# Mutational analysis of a minibinder against a sugar diacid regulator

An exposed β-strand poses a mixed chemical problem: its backbone offers hydrogen bonds, while its side chains demand partners of suitable size and charge. At this site on a sugar diacid regulator from Pseudomonadota, arginines and aliphatic residues shared such a strand, flanked by helices and aromatic loops.

Target sequence: MRINESSRLRVRIALGNYFIGPGSLVRSYRTARTTMAVGKQRMPGSWAYYYQDLMLPVLLGSLRSGWQADELARPLERLKAMDGNGLLLRTLNAWFLNNVQPTATAKALYIHRNTLEYRLNRISELTGLNLANFDARLLLYVGLQLDED

Starting minibinder, 93 residues: MRRRRTASAFLLFRFSDGGVPVLAVEVEPDDEEDREDARPFLAFFEESPSLPRLESSDDPDVRRALELLAAAVRRLARQTGLRVEDVRFLRDN

Structure prediction before any mutation:
């Protein structure tokens, strides 16, 4: 077989979590498998995935099917239904990426803070979640981590 | 119907404190007609249980995989302060 002419193989790696004690091999194995699946979905152009970089979506992976995932997705689905060009969804992602800091978020989106404030109020209205409330922000953020779109 | 075939393997790294992190390796051919290319690649890892054998292959796919594996091990060693003492290969059927 000719193996070294040019790359004909797509190679990906995923490093699982480090555990010590009984059951550590099985847990690290499961973590590596989940890290691979999450990494391929979220970063298909990358070749190496590390649990430490994908911790939250990997830990939440057990929720991806069932009524719990459906309930977590519901406010986001309401937002998406009224967000024709995805502007509000991109705003929401930028807001979390910038640690819910309005000034940094507005800079990242190249918009005025008043525009950001309007969009966040629309997001709050459409999701039914009060974005000043930490539990509401957490619910919405977890829903984003489970979003396979 | 079936467009491509993915082959998977797992490498177990034993660290100096007895921890056993697992690294998943997934290989898929770009061409469905070349389905056997992944098997010789994985066989290399079955025959080469030591990570320090990076210079032992002229196959660019193997070298790239070894470089990725070495980077992953270095990252974990840096985060934990530990050394890799052993590597074992497991095929995922």
């Amino acid at each position: 077989m000719r193996i070294n002419e040019s790359s004909r193989l797509r190679v990906r790696i995923a490093l699982g979590n480090y555990f010590i004690g009984p059951g550590s091999l099985v847990r690290s194995y499961r973590t590596a498998r989940t890290t691979m699946a999450v990494g391929k979905q979220r970063m298909p152009g990358s070749w190496a995935y590390y649990y430490q970089d994908l911790m939250l979506p990997v830990l939440l992976g057990s929720l991806r099917s069932g009524w719990q995932a459906d309930e977590l997705a519901r406010p986001l689905e309401r937002l998406k239904a009224m967000d024709g060009n995805g502007l509000l969804l991109r705003t929401l992602n930028a807001w979390f990426l910038n640690n819910v800091q309005p000034t940094a978020t507005a800079k990242a989106l190249y918009i005025h803070r008043n525009t950001l404030e309007y969009r966040l109020n629309r997001i709050s209205e459409l999701t039914g979640l009060n974005l000043a409330n930490f539990d509401a922000r957490l619910l919405l953020y977890v829903g984003l981590q489970l979003d396979e779109d | 119907m079936r467009r491509r075939r993915t082959a998977s393997a797992f490498l177990l790294f034993r660290f100096s404190d007895g921890g056993v992190p697992v690294l998943a390796v997934e290989v898929e051919p770009d061409d469905e007609e070349d389905r056997e290319d992944a098997r010789p690649f994985l066989a290399f890892f079955e025959e080469s249980p030591s990570l320090p054998r990076l210079e032992s292959s002229d196959d660019p796919d193997v070298r790239r995989a070894l470089e990725l594996l070495a980077a992953a091990v270095r990252r974990l060693a840096r985060q934990t302060g530990l050394r890799v003492e052993d590597v074992r290969f497991l095929r995922d059927n």

All structures and binding effects described here were computed and would need to be confirmed by experiment. Each variant was made from, and compared with, the best binder so far, called the working design. Mutations always refer to the binder.

## 1. Gln79Asn

Gln79, in the binder's third helix, only grazed target Gln52. Shortening it to asparagine made no appreciable difference in silico, and the starting design was kept. Asn79 was equally peripheral, suggesting that little depended on this amide's reach.

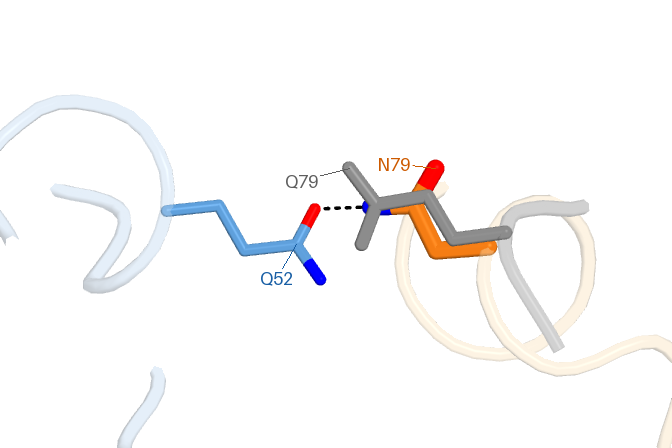
Gln79Asn beside target Gln52, with the old side chain in gray, the new one in orange and target residues in blue. In every panel, a dashed line is a polar contact in that particular model; the text follows the consensus of the predictions, so the two can differ.

## 2. Asp17Leu and Arg75Ser

Asp17, in a binder loop, hydrogen-bonded to target Tyr18, while Arg75, in the third helix, lay against target Tyr50 and formed a salt bridge with Asp53. The variant underperformed severely in silico and was discarded. No reliable bound structure emerged. Leucine cannot make the side-chain hydrogen bond, and serine lacks arginine's reach and charge, but the two effects could not be separated.

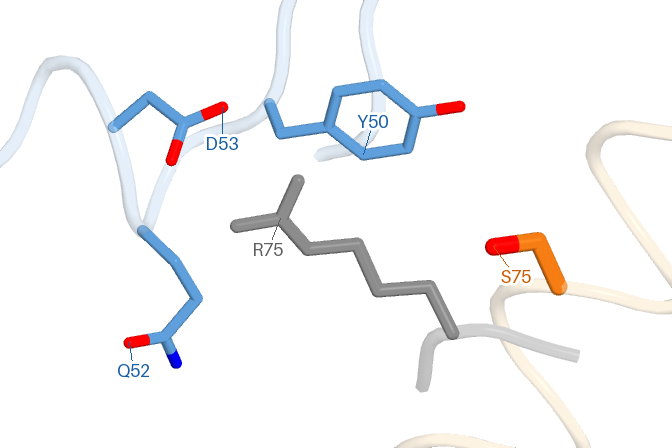
Arg75Ser with target Tyr50, Gln52 and Asp53.

## 3. Arg64Tyr

Arg64, in the third helix, hydrogen-bonded to target Ser7 and the backbone of Leu9. With tyrosine there, the variant ran level with the working design in silico and was not adopted. The ring rested on target Ile3 and Val11, so nonpolar contact may have offset the lost hydrogen bonds.

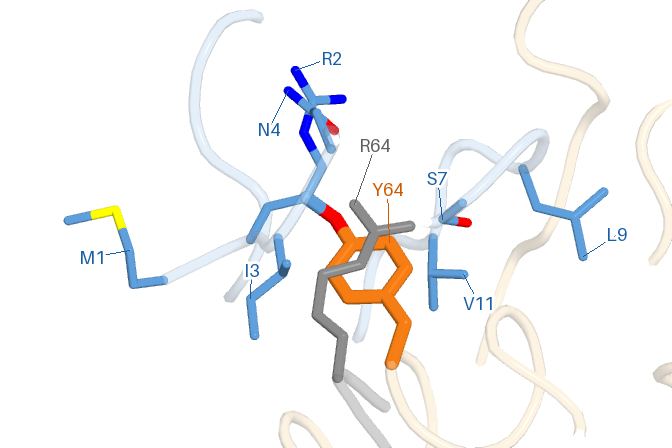
Arg64Tyr near target Ile3, Ser7, Leu9 and Val11.

## 4. Glu28Tyr and Arg75Lys

Glu28, on the binder's second strand, paired with the backbone of target Arg10 and formed salt bridges with Arg10 and Arg12; Arg75 engaged target Tyr50 and Asp53. In silico performance was essentially unchanged, so neither mutation was kept. Tyr28 preserved the backbone pairing and lay across target Arg10, Val11 and Arg12, while Lys75 retained only Tyr50. Aromatic packing and new salt bridges, including one from binder Glu26 to target Arg12, may have compensated for the lost ion pairs.

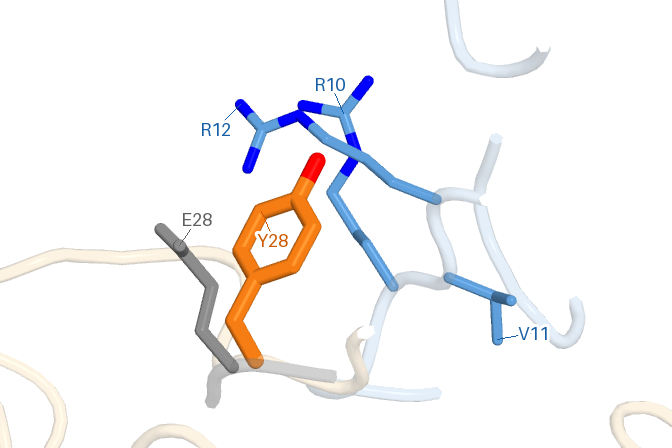
Glu28Tyr with target Arg10, Val11 and Arg12.

## 5. Asp30Lys and Ala72Val

Asp30, in the loop after the second strand, made a backbone hydrogen bond with target Arg8. Ala72, in the third helix, scarcely reached target Ile13, Leu15 and Tyr50. This variant outperformed the working design in silico and replaced it.

Lys30 kept the backbone bond, added one to the backbone of target Ser7 and lay along Ser7 through Arg10. Val72 packed against target Ile13. Broader coverage of the loop and better filling of a nonpolar gap were both plausible contributors.

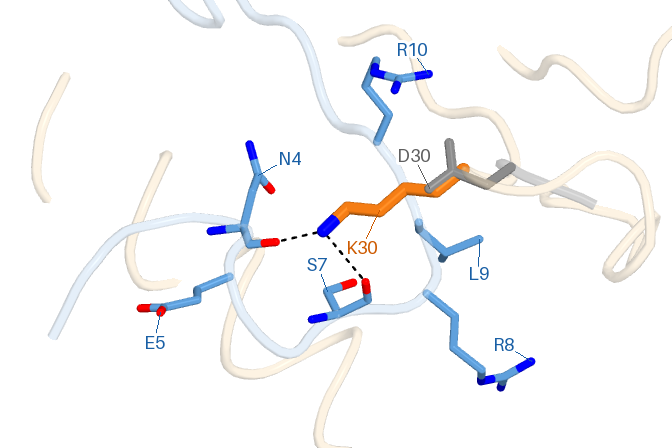
Asp30Lys alongside target Ser7, Arg8, Leu9 and Arg10.

## 6. Asp34His and Leu68Arg

The binder's loop residue Asp34 by now only brushed target Arg8, and Leu68, in the third helix, contacted target Ile3, Val11 and Trp47. Together the mutations outperformed the working design in silico, and both were carried forward.

His34 packed against target Arg8. Arg68 lay on target Val11, Ile13 and Trp47 and hydrogen-bonded to the Val11 backbone. Arginine can cover nonpolar surface with its stem while its tip satisfies a backbone carbonyl, which may have helped, although neither mutation was tested alone.

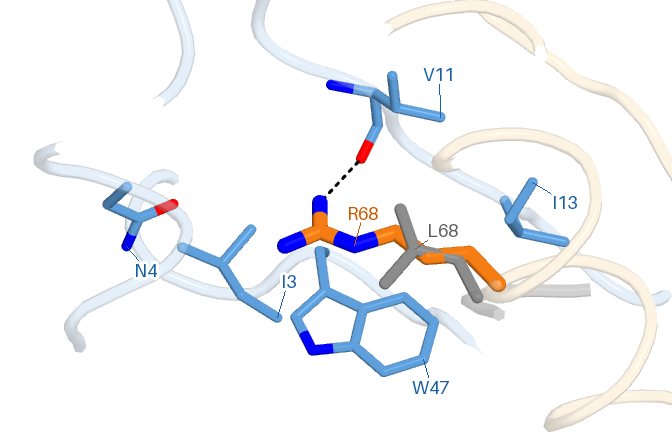
Leu68Arg with target Val11, Ile13 and Trp47.

## 7. Leu23Lys

Leu23, on the second strand, nestled against target Ile13 and Leu15. The lysine variant underperformed by a wide margin in silico and was rejected. Its complex could not be modelled with confidence, probably because a charge among these aliphatic residues would lose water without gaining a partner.

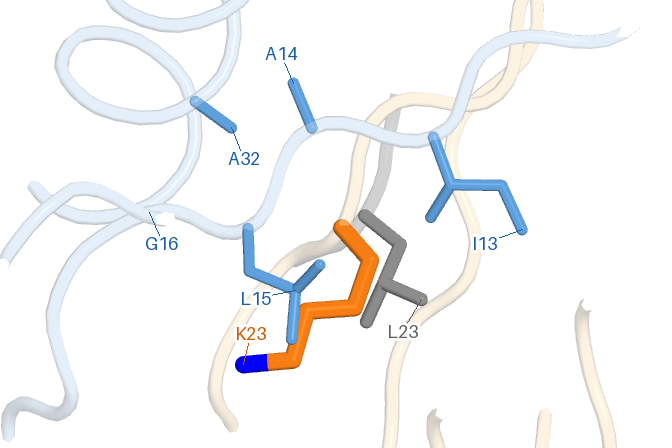
Leu23Lys near target Ile13 and Leu15.

## 8. Leu82Ile

Leu82, in a binder loop, rested on target Tyr18. Its isomer underperformed in silico, and leucine stayed. Ile82 hardly met the ring, and binder Leu23 lost contact with target Ile13. Branching nearer the backbone apparently gave the wrong shape, despite similar hydrophobicity.

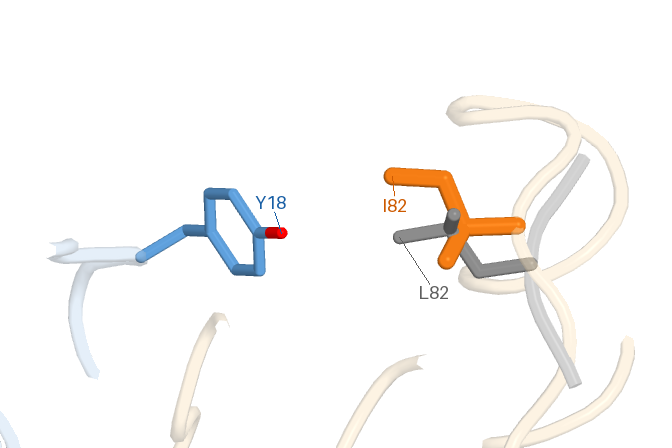
Leu82Ile beside target Tyr18.

## 9. Ala24Ile and Glu26Leu

On the second strand, Ala24 and Glu26 paired with the backbones of target Ala14 and Arg12, respectively. Ala24 also touched target Ala32, while Glu26 lay against Met36 and formed a salt bridge with Lys40. The double mutant underperformed heavily in silico and was dropped.

Backbone pairing survived, but Ile24 no longer packed on target Ala32, and Leu26 kept Met36 while losing Lys40. Excess bulk facing the target helix, loss of the acid, or both could have been responsible.

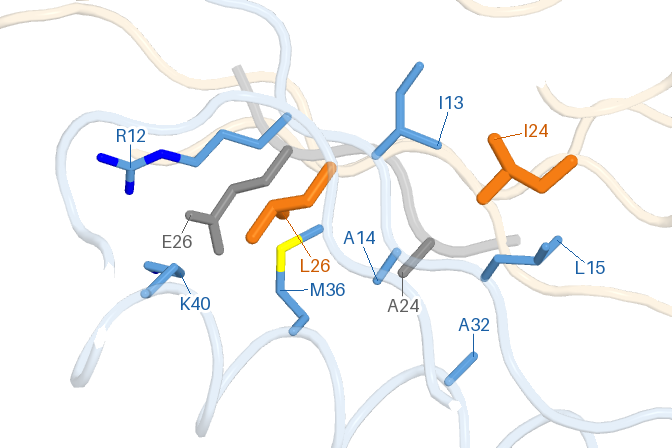
Ala24Ile and Glu26Leu with target Arg12, Ala14, Ala32, Met36 and Lys40.

## 10. Val72Tyr

Val72 of the third helix sat against target Ile13 and Tyr50. Tyrosine underperformed it in silico and was not retained. The ring additionally reached target Leu15, but hydrogen bonds from binder Asp61 to target Ser7 and binder Arg68 to target Val11 disappeared. The larger residue may have shifted the helix carrying all these positions.

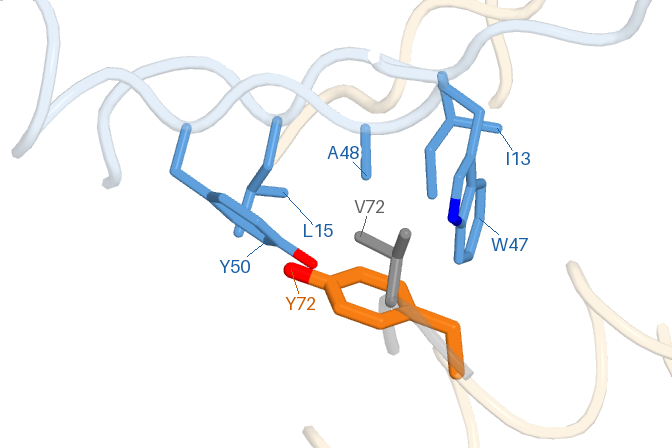
Val72Tyr among target Ile13, Leu15, Trp47 and Tyr50.

## 11. Arg75Ala

Arg75 still spanned target Tyr50 and Asp53 from the third helix. Truncated to alanine, it gave a variant that underperformed in silico and was set aside. Ala75 had no lasting contact with the target. Since lysine had been tolerated in variant 4 without the salt bridge, a long side chain reaching Tyr50 may have mattered more than the ion pair.

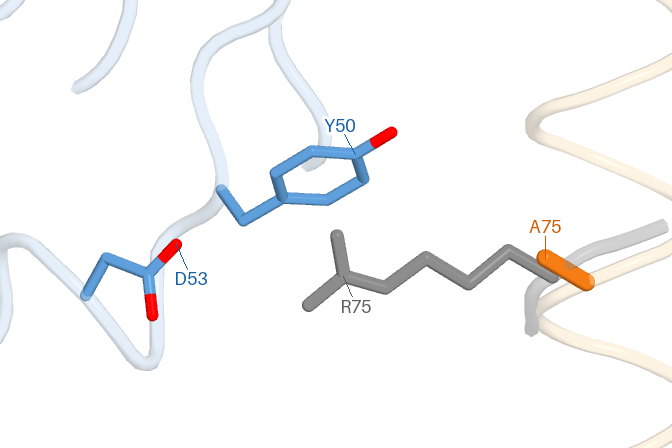
Arg75Ala with target Tyr50 and Asp53.

## 12. Ala71Ser and Arg75Ala

Ala71, in the third helix, lightly touched target Trp47; it was mutated along with Arg75, the partner of target Tyr50 and Asp53. The pair underperformed in silico, leaving the working design in place. Neither new residue engaged the target consistently. Arg75Ala alone had already been unfavorable, and serine evidently did not rescue it.

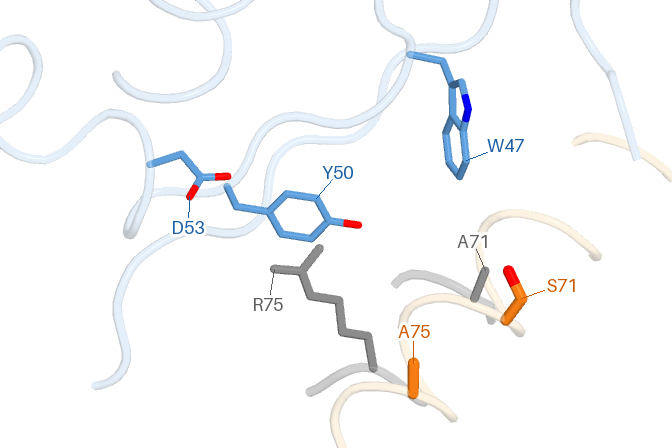
Ala71Ser and Arg75Ala near target Trp47, Tyr50 and Asp53.

## 13. Phe10Tyr and Asp37Ser

Phe10, on the first strand, packed against target Tyr29 and Arg33, and Asp37, in the first helix, had only marginal contact with target Arg8. The variant matched the working design in silico and was not taken further. Tyr10 kept the same partners, suggesting room for a hydroxyl. Position 37 gained a hydrogen bond to target Arg8 involving backbone, though binder Lys30 lost some packing.

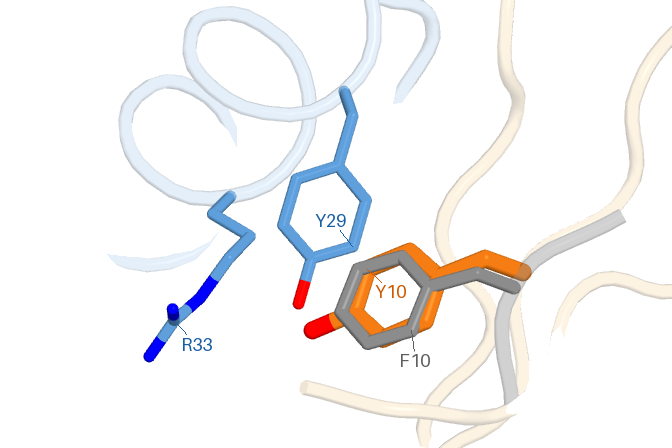
Phe10Tyr against target Tyr29 and Arg33.

## 14. Asp61Met and Val72Ala

In the third helix, Asp61 hydrogen-bonded to target Ser7 and touched Leu9, while Val72 contacted target Ile13 and Tyr50. In silico, the variant underperformed, and both mutations were discarded. Met61 merely skimmed target Ser7, and Ala72 had no stable partner. The helix thus lost a polar anchor and a nonpolar one, either of which could have explained the decline.

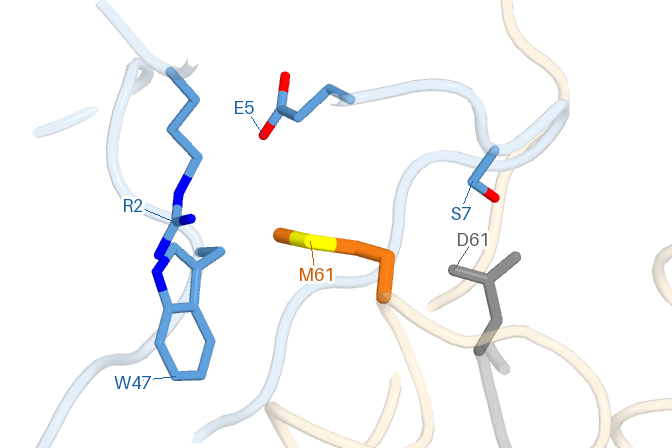
Asp61Met near target Arg2, Glu5, Ser7 and Trp47, with the old binder superimposed on the new pose.

## 15. Glu28Leu

From the second strand, Glu28 paired with the backbone of target Arg10 and formed salt bridges with Arg10 and Arg12. The leucine variant underperformed in silico, so glutamate remained. Leu28 kept the backbone bond but packed only on target Arg10. Tyrosine had been tolerated in variant 4, in a different background, so leucine perhaps gave up the charge without offering a ring's broad contact in return.

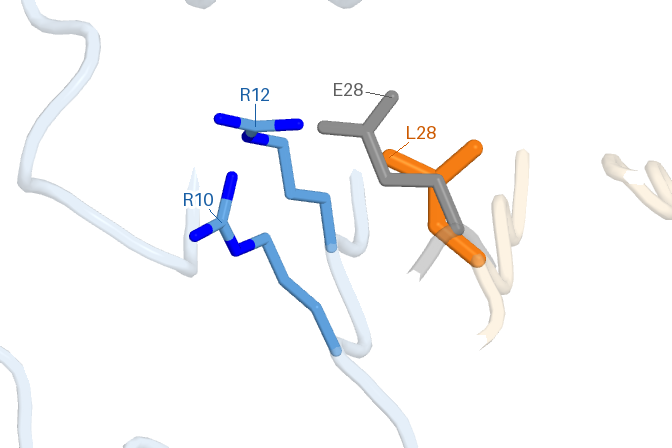
Glu28Leu with target Arg10 and Arg12.

## 16. Gly19Ala

Gly19, early in the second strand, made only glancing contact with target Tyr18 and Ile20. Adding a methyl group produced a variant that underperformed in silico and was rejected. Ala19 packed on target Tyr18, but binder Leu82 no longer did. The methyl may have disrupted a better contact, or the backbone may have needed glycine's flexibility.

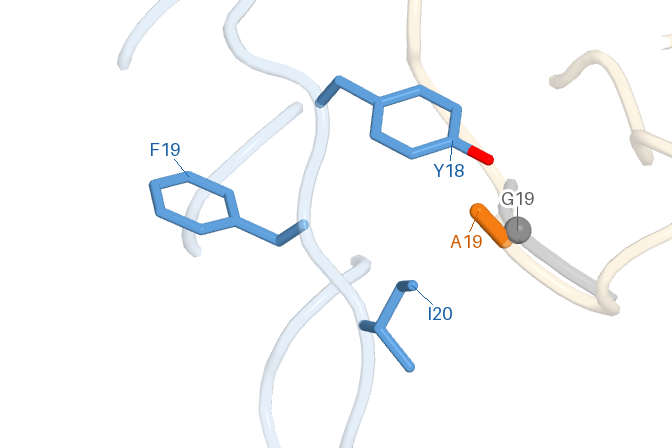
Gly19Ala beside target Tyr18, Phe19 and Ile20.

## 17. Pro21Ala

Pro21, also on the second strand, lay against target Tyr18. The alanine variant outperformed the working design in silico and was adopted. Ala21 itself only skirted target Asn17, Tyr18 and Ser28. However, binder Val20 gained a backbone hydrogen bond with target Phe19 and contact with Ser24, and binder Val22 regained target Ala32. Removing proline's constraint probably let the strand settle against the target and extend its pairing.

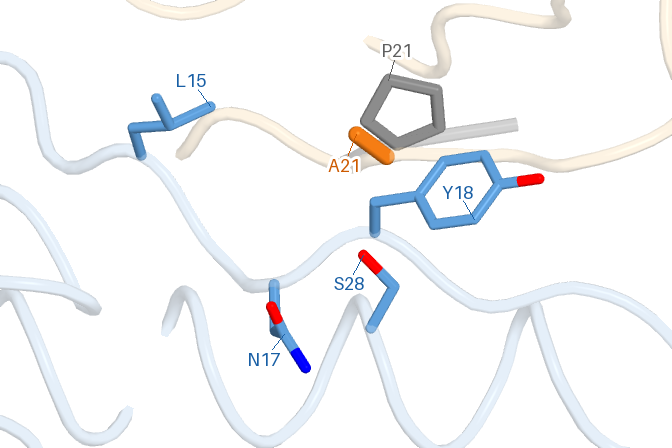
Pro21Ala with target Leu15, Asn17, Tyr18 and Ser28.

## The final design and what the target favored

Variant 17 was the best overall, carrying Pro21Ala, Asp30Lys, Asp34His, Leu68Arg and Ala72Val. It far outperformed the starting design in silico, and its interface was predicted with confidence.

Final sequence: MRRRRTASAFLLFRFSDGGVAVLAVEVEPKDEEHREDARPFLAFFEESPSLPRLESSDDPDVRRALERLAAVVRRLARQTGLRVEDVRFLRDN

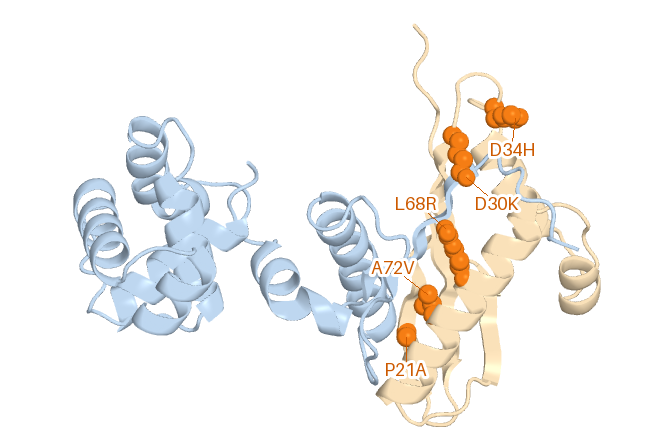
The final complex, with the target in pale blue, the binder in pale orange and side chains differing from the start as orange spheres.

The predictions favored a binder built on strand pairing, with its even-numbered positions from 20 to 30 bonded to the backbones of target Phe19, Gly16, Ala14, Arg12, Arg10 and Arg8. Along this stretch, the preferred binder residues were glycine at 19, alanine at 21 and leucine at 23, the last against target Ile13 and Leu15. Alanine at 24 faced target Ala32, and glutamates at 26 and 28 met target Lys40, Arg12 and Arg10, although those roles were not all isolated.

On the third helix, the models favored valine at 72 against target Ile13 and Tyr50, and a long basic residue at 75 reaching Tyr50. Aspartate at 61 and arginine at 68 supplied hydrogen bonds to target Ser7 and Val11. Elsewhere, binder Lys30 and His34 covered target Arg8, and binder Leu82 suited target Tyr18. Positions 10, 64 and 79 tolerated the alternatives tried.

The predictions argued against charge at binder position 23, tyrosine at 72, truncation at 75, isoleucine at 82, alanine at 19, proline at 21, leucine at 28, and bulky aliphatic residues at 24 and 26 together. Added contact did not by itself raise predicted affinity; the favored side chains fitted their sites while leaving room for the backbones to pair.